An antibody Fv against a nucleotidyltransferase domain protein

The target was a polymerase beta nucleotidyltransferase domain-containing protein from Aquificales: MRLYDFEKKALKRIFEDFDGEIYIFGSRLKNDKKGGDIDIILKPKKKLFLKDILKIQAKYFLLTDTNIDIIQYDENNPFIKEVMKNAKKLDLSSL

The starting antibody paired a heavy chain (HC) with a light chain (LC), each numbered sequentially: VH: EVQLVESGGGLVQPGGSLRLSCAASGFNFSYRYMSWVRQAPGKGLEWVSVIKSDGNTYYADSVKGRFTISRHNSKNTLYLQMNSLRAEDTAVYYCARGNPLFGVWGQGTTVTVSS VL: DIVMTQSPSFLSASVGDRVTITCRASQGIIFFLAWYQQKPGKAPKLLIYAADDLFSGVPSRFSGSGSGTEFTLTISSLQPEDFATYYCQQSNSSSPSTFGQGTKLEIK

Predicted complex (target, then binder):
């Protein structure tokens, strides 16, 4: 999992009050070139609205000048189920 | 500690030129958007220009064609070249990190355009 | 450009008061509205972004609300250090970003 120190700090900040599981997927799990957006699946204990997700993304951009792509877990979405096979749970305390 | 320190302000005649500098420290400068925001005496805030981390630049209409924002990433320095200065360019010029939101500010440098 | 209009331009209040400052956008900006505080001779300081989210280190007596075109900044119990000028800013990531004309808050 490839994350710079400033990204780790920003992730801790945007999710500090989040209640649920956080997963990372996509290019940041691979040993390819540096860069690429951080791709996140949230599995919250209480369902989030689109506005809540947009505000979390806005906070990440404020802290970093880079985008973060966040989607909410949906057990009925075939794309999300496929992605979850290789997604890695993010432990904020270990960042 | 994150710091932004502006310099290069002064008194200049209309039509003249000045170059402002902003020394940045305490963060990875090359990854961040950097902006200039100005404040005329007794007036509010006006965004002037941004340079993105990829080097792309954008300007307020009031300064397009006269001002040039630039950066030197290895020196952690932001610049504003101001040409064809007018009386209405008189302001405190702030260096700020980010765009459109400004979470970190310098203390400003004063530019006075007067004959 | 999106014009941001603040009211009032000037407000006199006492320590402990609840104060409210209003900002109106000439076009809808969803919730992309920020508030800044500026003390004399100092640079502005970001207080609130995304209409209601407090920036790091900002006291909880500051709060924001609104969406679309109408927004408010509220200070629930005014402290001596809160006497300053307050600016709203549309932050809808489009250039140019625009600010309101400011609201000066003074001690009564």
């Amino acid at each position: 999992m490839r994350l710079y120190d400033f990204e780790k700090k920003a992730l801790k900040r945007i999710f500090e009050d989040f209640d649920g599981e956080i997963y990372i997927f996509g290019s940041r799990l691979k040993n390819d070139k540096k860069g690429g957006d951080i791709d996140i699946i949230l599995k919250p204990k209480k369902k989030l609205f689109l506005k809540d997700i947009l505000k979390i993304q806005a906070k990440y951009f404020l802290l970093t000048d880079t985008n973060i792509d966040i989607i909410q877990y949906d057990e009925n979405n075939p794309f999300i189920k496929e992605v979850m096979k290789n997604a890695k749970k993010l432990d904020l305390s270990s960042l | 500690e994150v710091q932004l320190v502006e310099s290069g302000g002064g008194l200049v005649q209309p039509g003249g030129s000045l170059r402002l500098s902003c020394a940045a420290s305490g963060f990875n400068f090359s990854y961040r958007y950097m902006s200039w925001v100005r404040q005329a005496p007794g007036k509010g805030l006006e965004w002037v220009s941004v340079i993105k981390s990829d080097g792309n630049t954008y300007y307020a209409d009031s300064v397009k064609g006269r001002f040039t924002i630039s950066r030197h990433n290895s020196k952690n320095t932001l610049y504003l070249q101001m040409n064809s200065l007018r009386a209405e360019d008189t302001a405190v010029y702030y260096c700020a990190r980010g765009n459109p939101l400004f979470g970190v500010w310098g203390q400003g440098t004063t530019v006075t355009v007067s004959s | 450009d999106i014009v941001m209009t603040q009211s009032p331009s000037f407000l006199s209040a006492s320590v402990g008061d609840r104060v409210t400052i209003t900002c109106r956008a000439s076009q809808g900006i969803i919730f992309f509205l920020a508030w800044y505080q500026q003390k004399p001779g100092k640079a502005p300081k970001l207080l609130i972004y995304a209409a209601d989210d407090l920036f790091s280190g900002v006291p909880s007596r500051f709060s924001g609300s609104g969406s679309g075109t109408e927004f408010t900044l509220t200070i629930s119990s005014l402290q001596p250090e809160d006497f300053a000028t307050y600016y709203c800013q549309q932050s809808n990531s489009s250039s140019p970003s625009t600010f309101g004309q400011g609201t000066k808050l003074e001690i009564k």

The site centred on a target helix carrying Lys55, Lys59, Phe61, Leu62 and Leu63, followed by Asp65 in a loop. The HC faced the Asp65 end, the LC covered the lysines, and both met at Leu62. Below, residues without a chain label belong to the target. All structures and binding outcomes came from computation, and none was measured.

The first variant combined HC Leu101Phe with LC Ser56Gln, and predicted binding was far weaker than for its parent, the best design so far. HC Leu101 had rested against Leu62, while LC Ser56 only grazed Arg13. A ring may have crowded Leu62, but the variant could not be placed reliably enough to tell.

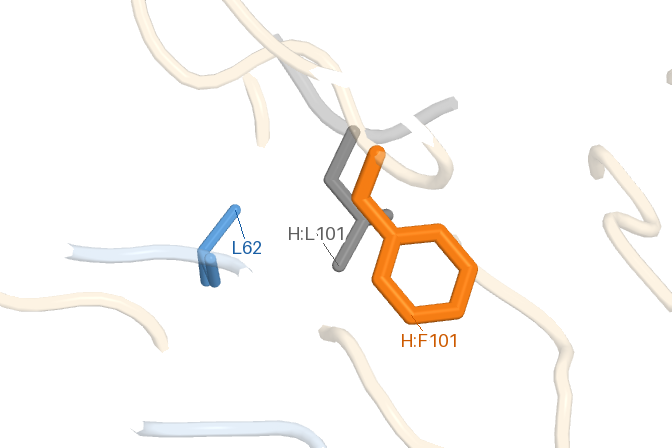
HC Leu101Phe beside target Leu62, with the old side chain gray, the new one orange and the target blue. These views use one predicted model apiece and draw its polar contacts as dashes; the text follows the consensus of the predictions, so the two can differ.

HC Tyr33Asn with LC Asp53Pro was predicted to improve binding, and this variant became the parent. HC Asn33 gave up the tyrosine's contact with Phe61, but kept the backbone hydrogen bond to Asp65 and added a side-chain bond, pairing an amide donor with a carboxylate. LC Pro53 settled against Lys55, which the aspartate had scarcely reached. Either change could have contributed.

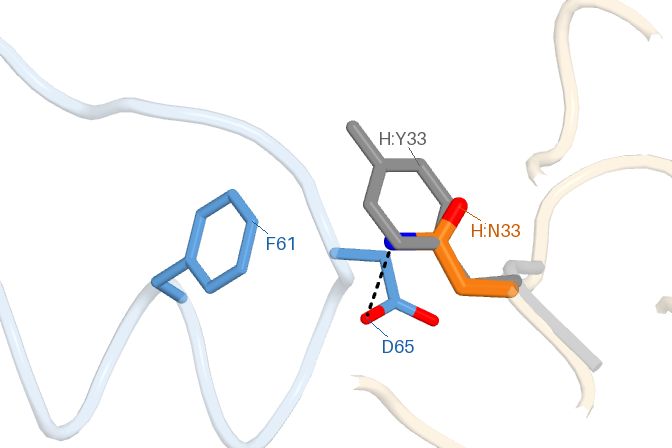
HC Tyr33Asn with target Phe61 and Asp65.

Together, HC Gly98Asn, LC Pro53Asp and LC Phe55Ile ranked far worse. In the parent, HC Gly98 had brushed Asp65, LC Pro53 had leaned on Lys55, and LC Phe55 had covered Leu62. No dependable complex emerged, so the cause remained open.

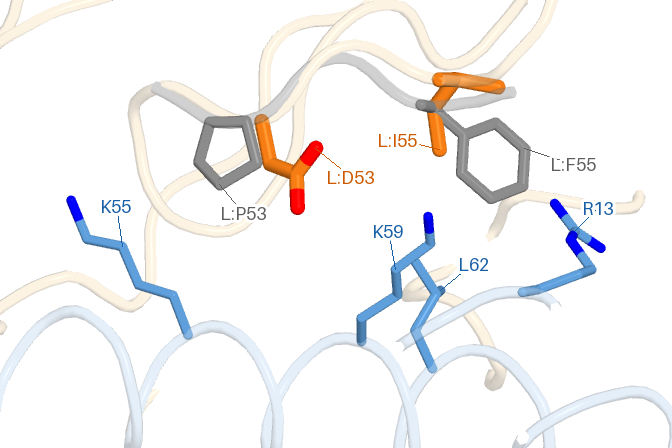
LC Pro53Asp and LC Phe55Ile laid onto the parent's pose, with target Arg13, Lys55, Lys59 and Leu62.

The predicted effect of HC Pro100Leu with LC Ser56Trp was strongly negative. HC Pro100 had lightly touched Phe61, and LC Ser56 had hydrogen-bonded to Arg13 in this parent. Losing that hydroxyl or the proline's rigidity might have mattered, although the variant's binding geometry was unresolved.

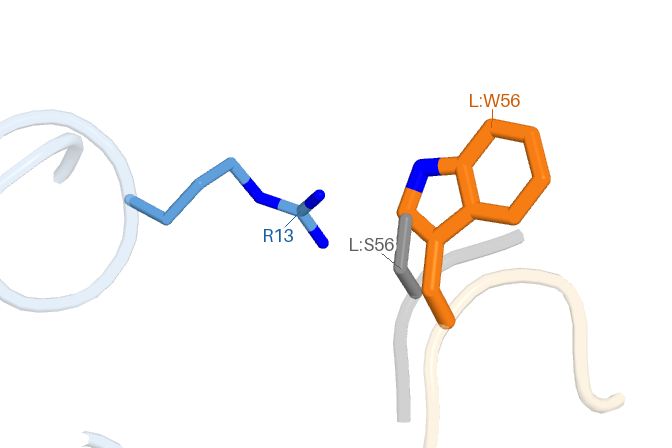
LC Ser56Trp near target Arg13.

HC Pro100Leu, now paired with LC Phe31Leu, was expected to hurt binding. HC Leu100 made fuller contact with Phe61, and LC Leu31 reached Lys51 while staying against Leu54 and Lys55. However, the hydrogen bonds from the HC Asn33 side chain to Asp65 and from LC Ser56 to Arg13 disappeared. The added nonpolar contact apparently did not repay these losses.

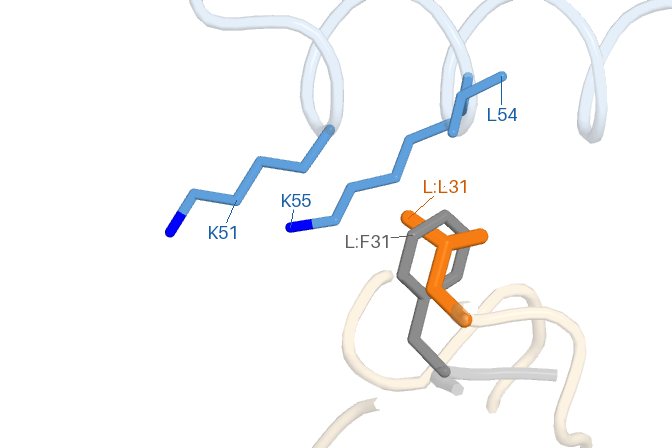
LC Phe31Leu with target Lys51, Leu54 and Lys55.

With HC Gly98Asn, HC Pro100Tyr and LC Pro53Asp, predicted binding was stronger, and all three were carried forward. HC Asn98 lay against Asp65 and hydrogen-bonded to the backbone of Leu62 and Leu63, plausibly using carbonyls exposed at the helix end. HC Tyr100 pressed against Phe61, and LC Asp53 traded the proline's Lys55 contact for a salt bridge with Lys59.

The antibody also shifted. HC Tyr31 moved from Phe6 to Tyr4, HC Arg32 left Leu62 and Thr64 for Phe6, and the HC Asn99 backbone bonded to Asp65. Two of these substitutions had already appeared in a much poorer variant, so their company evidently mattered.

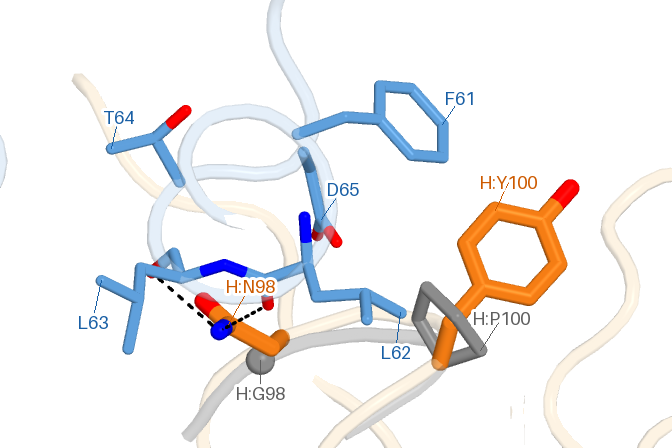
HC Gly98Asn and HC Pro100Tyr, with the old binder laid onto the new pose beside target Phe61 through Asp65.

HC Leu101Ile with LC Phe55Asp was predicted to impair binding severely. HC Ile101 still met Leu62, but LC Asp55 lost the ring's faint contacts with Arg13 and Leu63. Such small changes hardly explained the drop, though a charge near nonpolar surface or altered side-chain branching may have been costly.

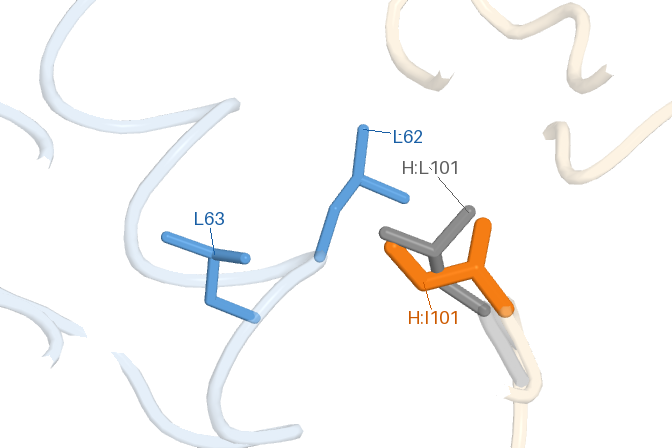
HC Leu101Ile beside target Leu62 and Leu63.

The variant carrying HC Tyr100Phe and LC Phe32Ser ranked far worse. HC Phe100 retained the contact with Phe61, whereas LC Ser32 only skimmed Leu62, where the phenylalanine had covered both Ala58 and Leu62. Lost hydrophobic cover seemed the likelier cause, but the tyrosine hydroxyl was not tested alone.

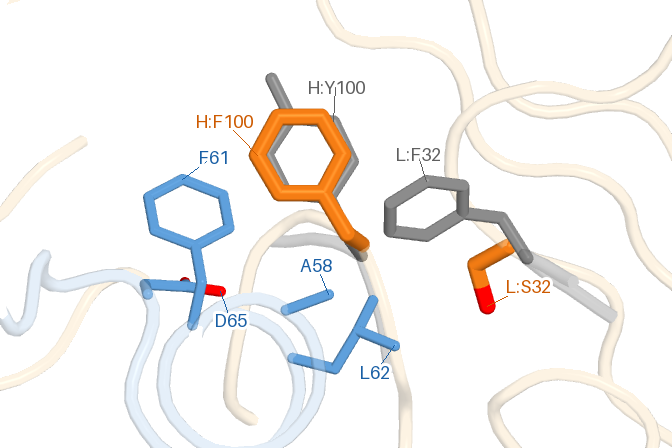
HC Tyr100Phe and LC Phe32Ser with target Ala58, Phe61, Leu62 and Asp65.

HC Arg32Ile and HC Asn98Arg together made predicted binding much weaker. HC Arg98 formed a salt bridge with Asp65, but both positions lost their hydrogen bonds to the helix backbone, and HC Ile32 hardly reached Phe6. Despite new contacts nearby, HC Tyr100 left Phe61 and HC Leu101 left Leu62. Charge pairing seemed a poor exchange for that fit.

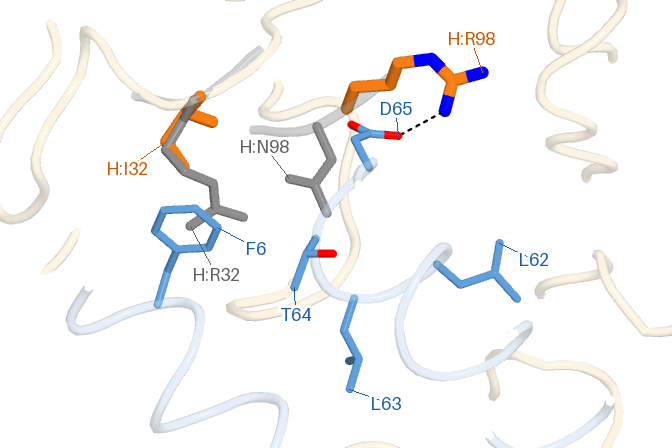
HC Asn98Arg and HC Arg32Ile with target Phe6 and Leu62 through Asp65.

HC Arg32Leu, HC Asn33Met and HC Tyr100Gln were expected to hurt binding greatly. They removed side chains that had hydrogen-bonded to Leu63 and Asp65, along with the ring against Phe61. The modelled complex was too uncertain to show what replaced them.

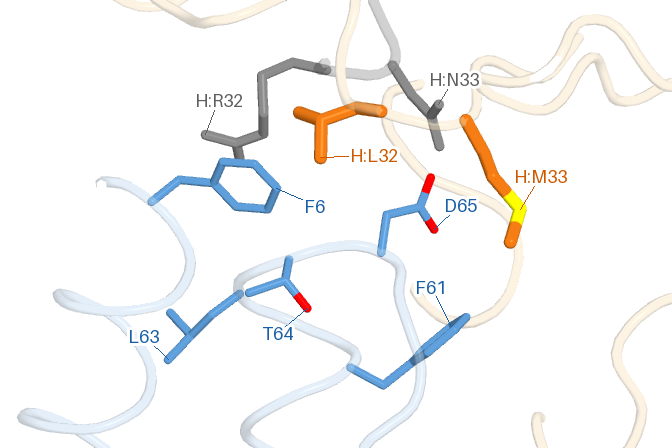
HC Arg32Leu and HC Asn33Met with target Phe6, Phe61, Leu63, Thr64 and Asp65.

LC Phe31Gln, LC Ala50Phe and LC Ser56Trp left predicted binding about the same, and the parent was retained. LC Phe50 spread across Lys55, Ala58, Lys59 and Leu62, and LC Trp56 reached Lys9, Arg13 and Leu63. Meanwhile LC Gln31 largely withdrew, the LC Asp52 salt bridge to Lys55 broke, and HC Asn98 lost its bond to Leu62. Gains and losses appeared to cancel.

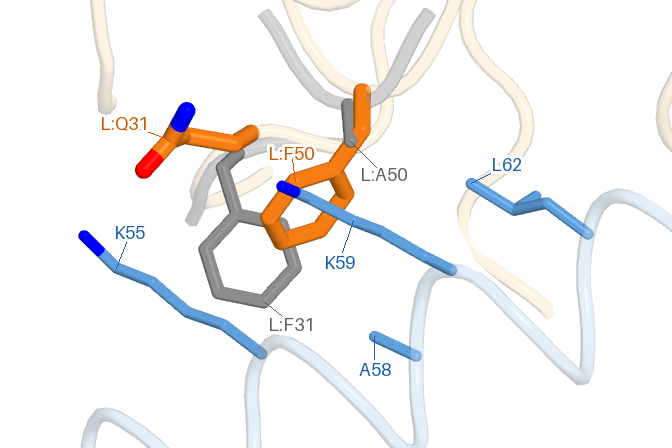
LC Ala50Phe and LC Phe31Gln with target Lys55, Ala58, Lys59 and Leu62.

For LC Phe55Ile with LC Ser91Asn, the predicted effect was positive, and the variant became the parent. LC Asn91 sat against Leu62, which the serine had only brushed, while LC Ile55 stayed peripheral near Arg13. LC Tyr49 also gained contact with Leu62, although HC Asn98 lost its hydrogen bond there. Closer enclosure of this leucine may explain the gain.

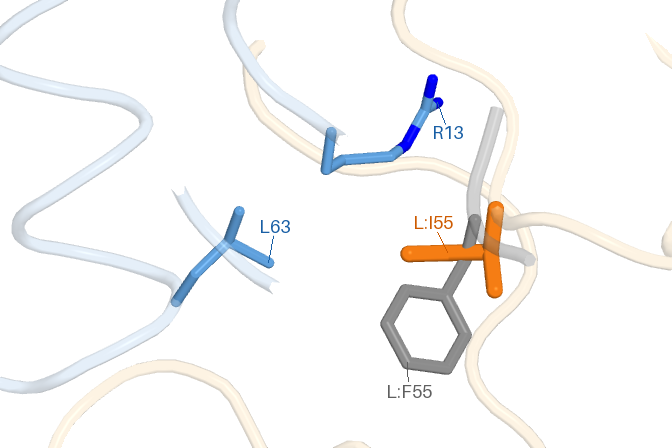
LC Phe55Ile with target Arg13 and Leu63.

HC Tyr31Lys with HC Gly103Asp ranked worse. HC Lys31 kept the Tyr4 contact and added Phe6, HC Asp103 came just within reach of Leu63, and HC Arg32 gained a hydrogen bond to the Leu63 backbone. These contacts did not account for the decline.

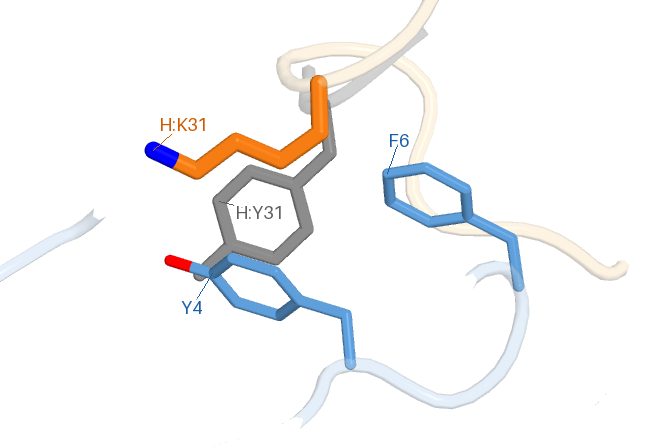
HC Tyr31Lys with target Tyr4 and Phe6.

After HC Arg32Ala and LC Tyr49Met, predicted binding was far weaker. HC Ala32 lost Phe6, and LC Met49 kept Lys59 and Leu63 but not Leu62. Although HC Tyr100 found Leu62, it abandoned Phe61, while HC Leu101 left Leu62 and HC Asn98 lost its bond to Leu63. A similar rearrangement had accompanied HC Arg32Ile, suggesting that the arginine helped position the neighbouring loop.

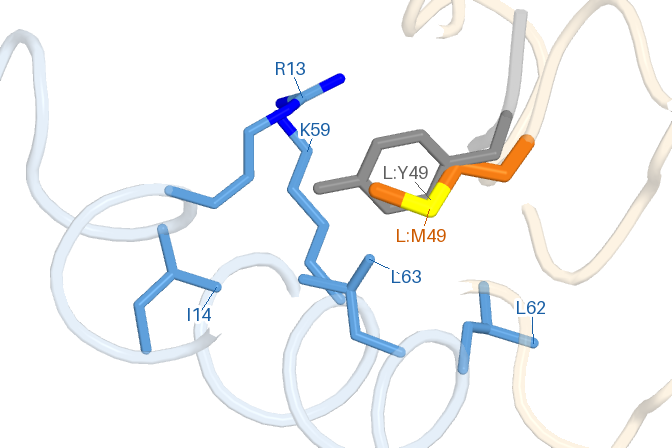
LC Tyr49Met with target Arg13, Ile14, Lys59, Leu62 and Leu63.

HC Tyr31Lys and HC Gly103Asp, this time joined by HC Asn99Gly, ranked about level with the parent, which was kept. The earlier pair's contacts recurred, and HC Gly99 preserved the backbone hydrogen bond to Asp65, which needs no side chain. The glycine thus appeared to offset the pair's penalty, perhaps by easing loop strain.

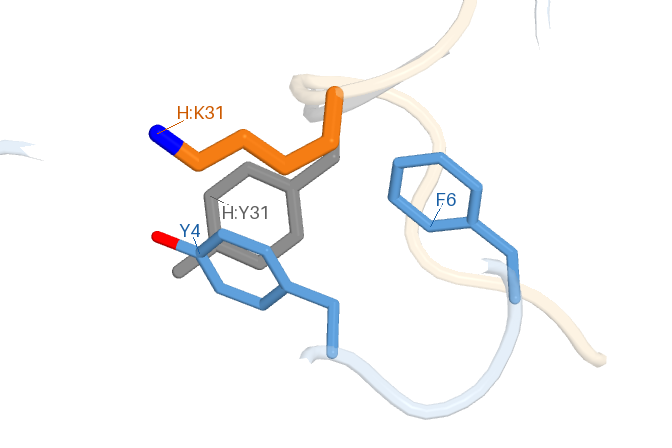
HC Tyr31Lys in this variant, beside target Tyr4 and Phe6.

HC Tyr100Arg with LC Asn91Tyr was predicted to impair binding sharply. HC Arg100 made only glancing contact with Phe61 and Asp65, and LC Tyr91 met Phe61 instead of Leu62. The antibody shifted, gaining some contacts but separating HC Asn98 from Leu63 and LC Phe31 from Lys55, and loosening HC Asn33 against Asp65. The new side chains probably did not suit the parent's orientation.

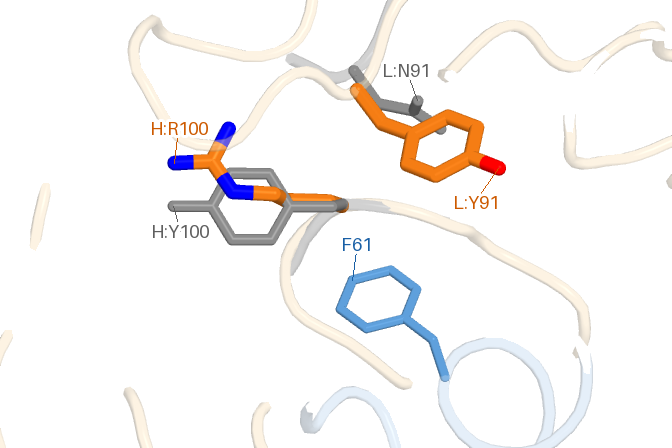
HC Tyr100Arg and LC Asn91Tyr near target Phe61, with the old binder laid onto the new pose.

The best design overall carried HC Tyr33Asn, HC Gly98Asn, HC Pro100Tyr, LC Phe55Ile and LC Ser91Asn, with LC Asp53 restored. It ranked far better than the start, and its interface was modelled with confidence.

Its sequence was: VH: EVQLVESGGGLVQPGGSLRLSCAASGFNFSYRNMSWVRQAPGKGLEWVSVIKSDGNTYYADSVKGRFTISRHNSKNTLYLQMNSLRAEDTAVYYCARNNYLFGVWGQGTTVTVSS VL: DIVMTQSPSFLSASVGDRVTITCRASQGIIFFLAWYQQKPGKAPKLLIYAADDLISGVPSRFSGSGSGTEFTLTISSLQPEDFATYYCQQNNSSSPSTFGQGTKLEIK

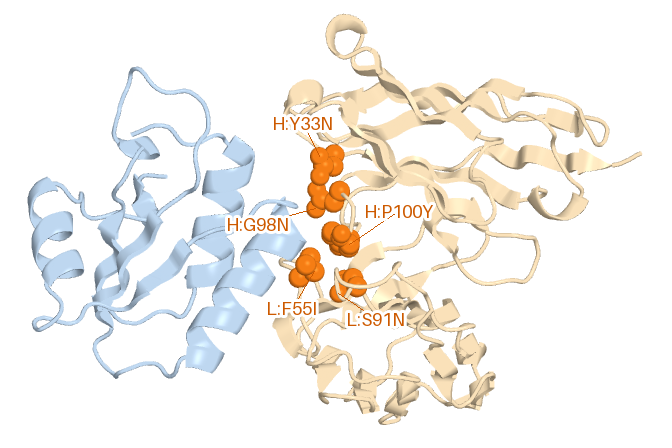
The final complex, with the target pale blue, the binder pale orange and side chains that differ from the start as orange spheres.

The predictions favored a binder that enclosed the helix's hydrophobic face and satisfied its polar borders. Leu62 was surrounded by HC Leu101, LC Phe32, LC Tyr49 and LC Asn91, and Phe61 was matched by an aromatic ring at HC 100. At the helix end, the preferred partners were short amides at HC 33 and HC 98, bonding to Asp65 and the Leu63 backbone, with HC Arg32 against Phe6. Acidic side chains complemented the basic flank, where LC Asp52 paired with Lys55 and LC Asp53 with Arg13 and Lys59.

The predictions disfavored variants that replaced HC Arg32 or HC Leu101, removed the rings at LC 32 or LC 49, or put a long polar side chain at HC 100. Because substitutions came in groups, these preferences remained inferences. Extra contact generally brought no predicted benefit when it displaced the established fit around Phe61, Leu62 and Asp65.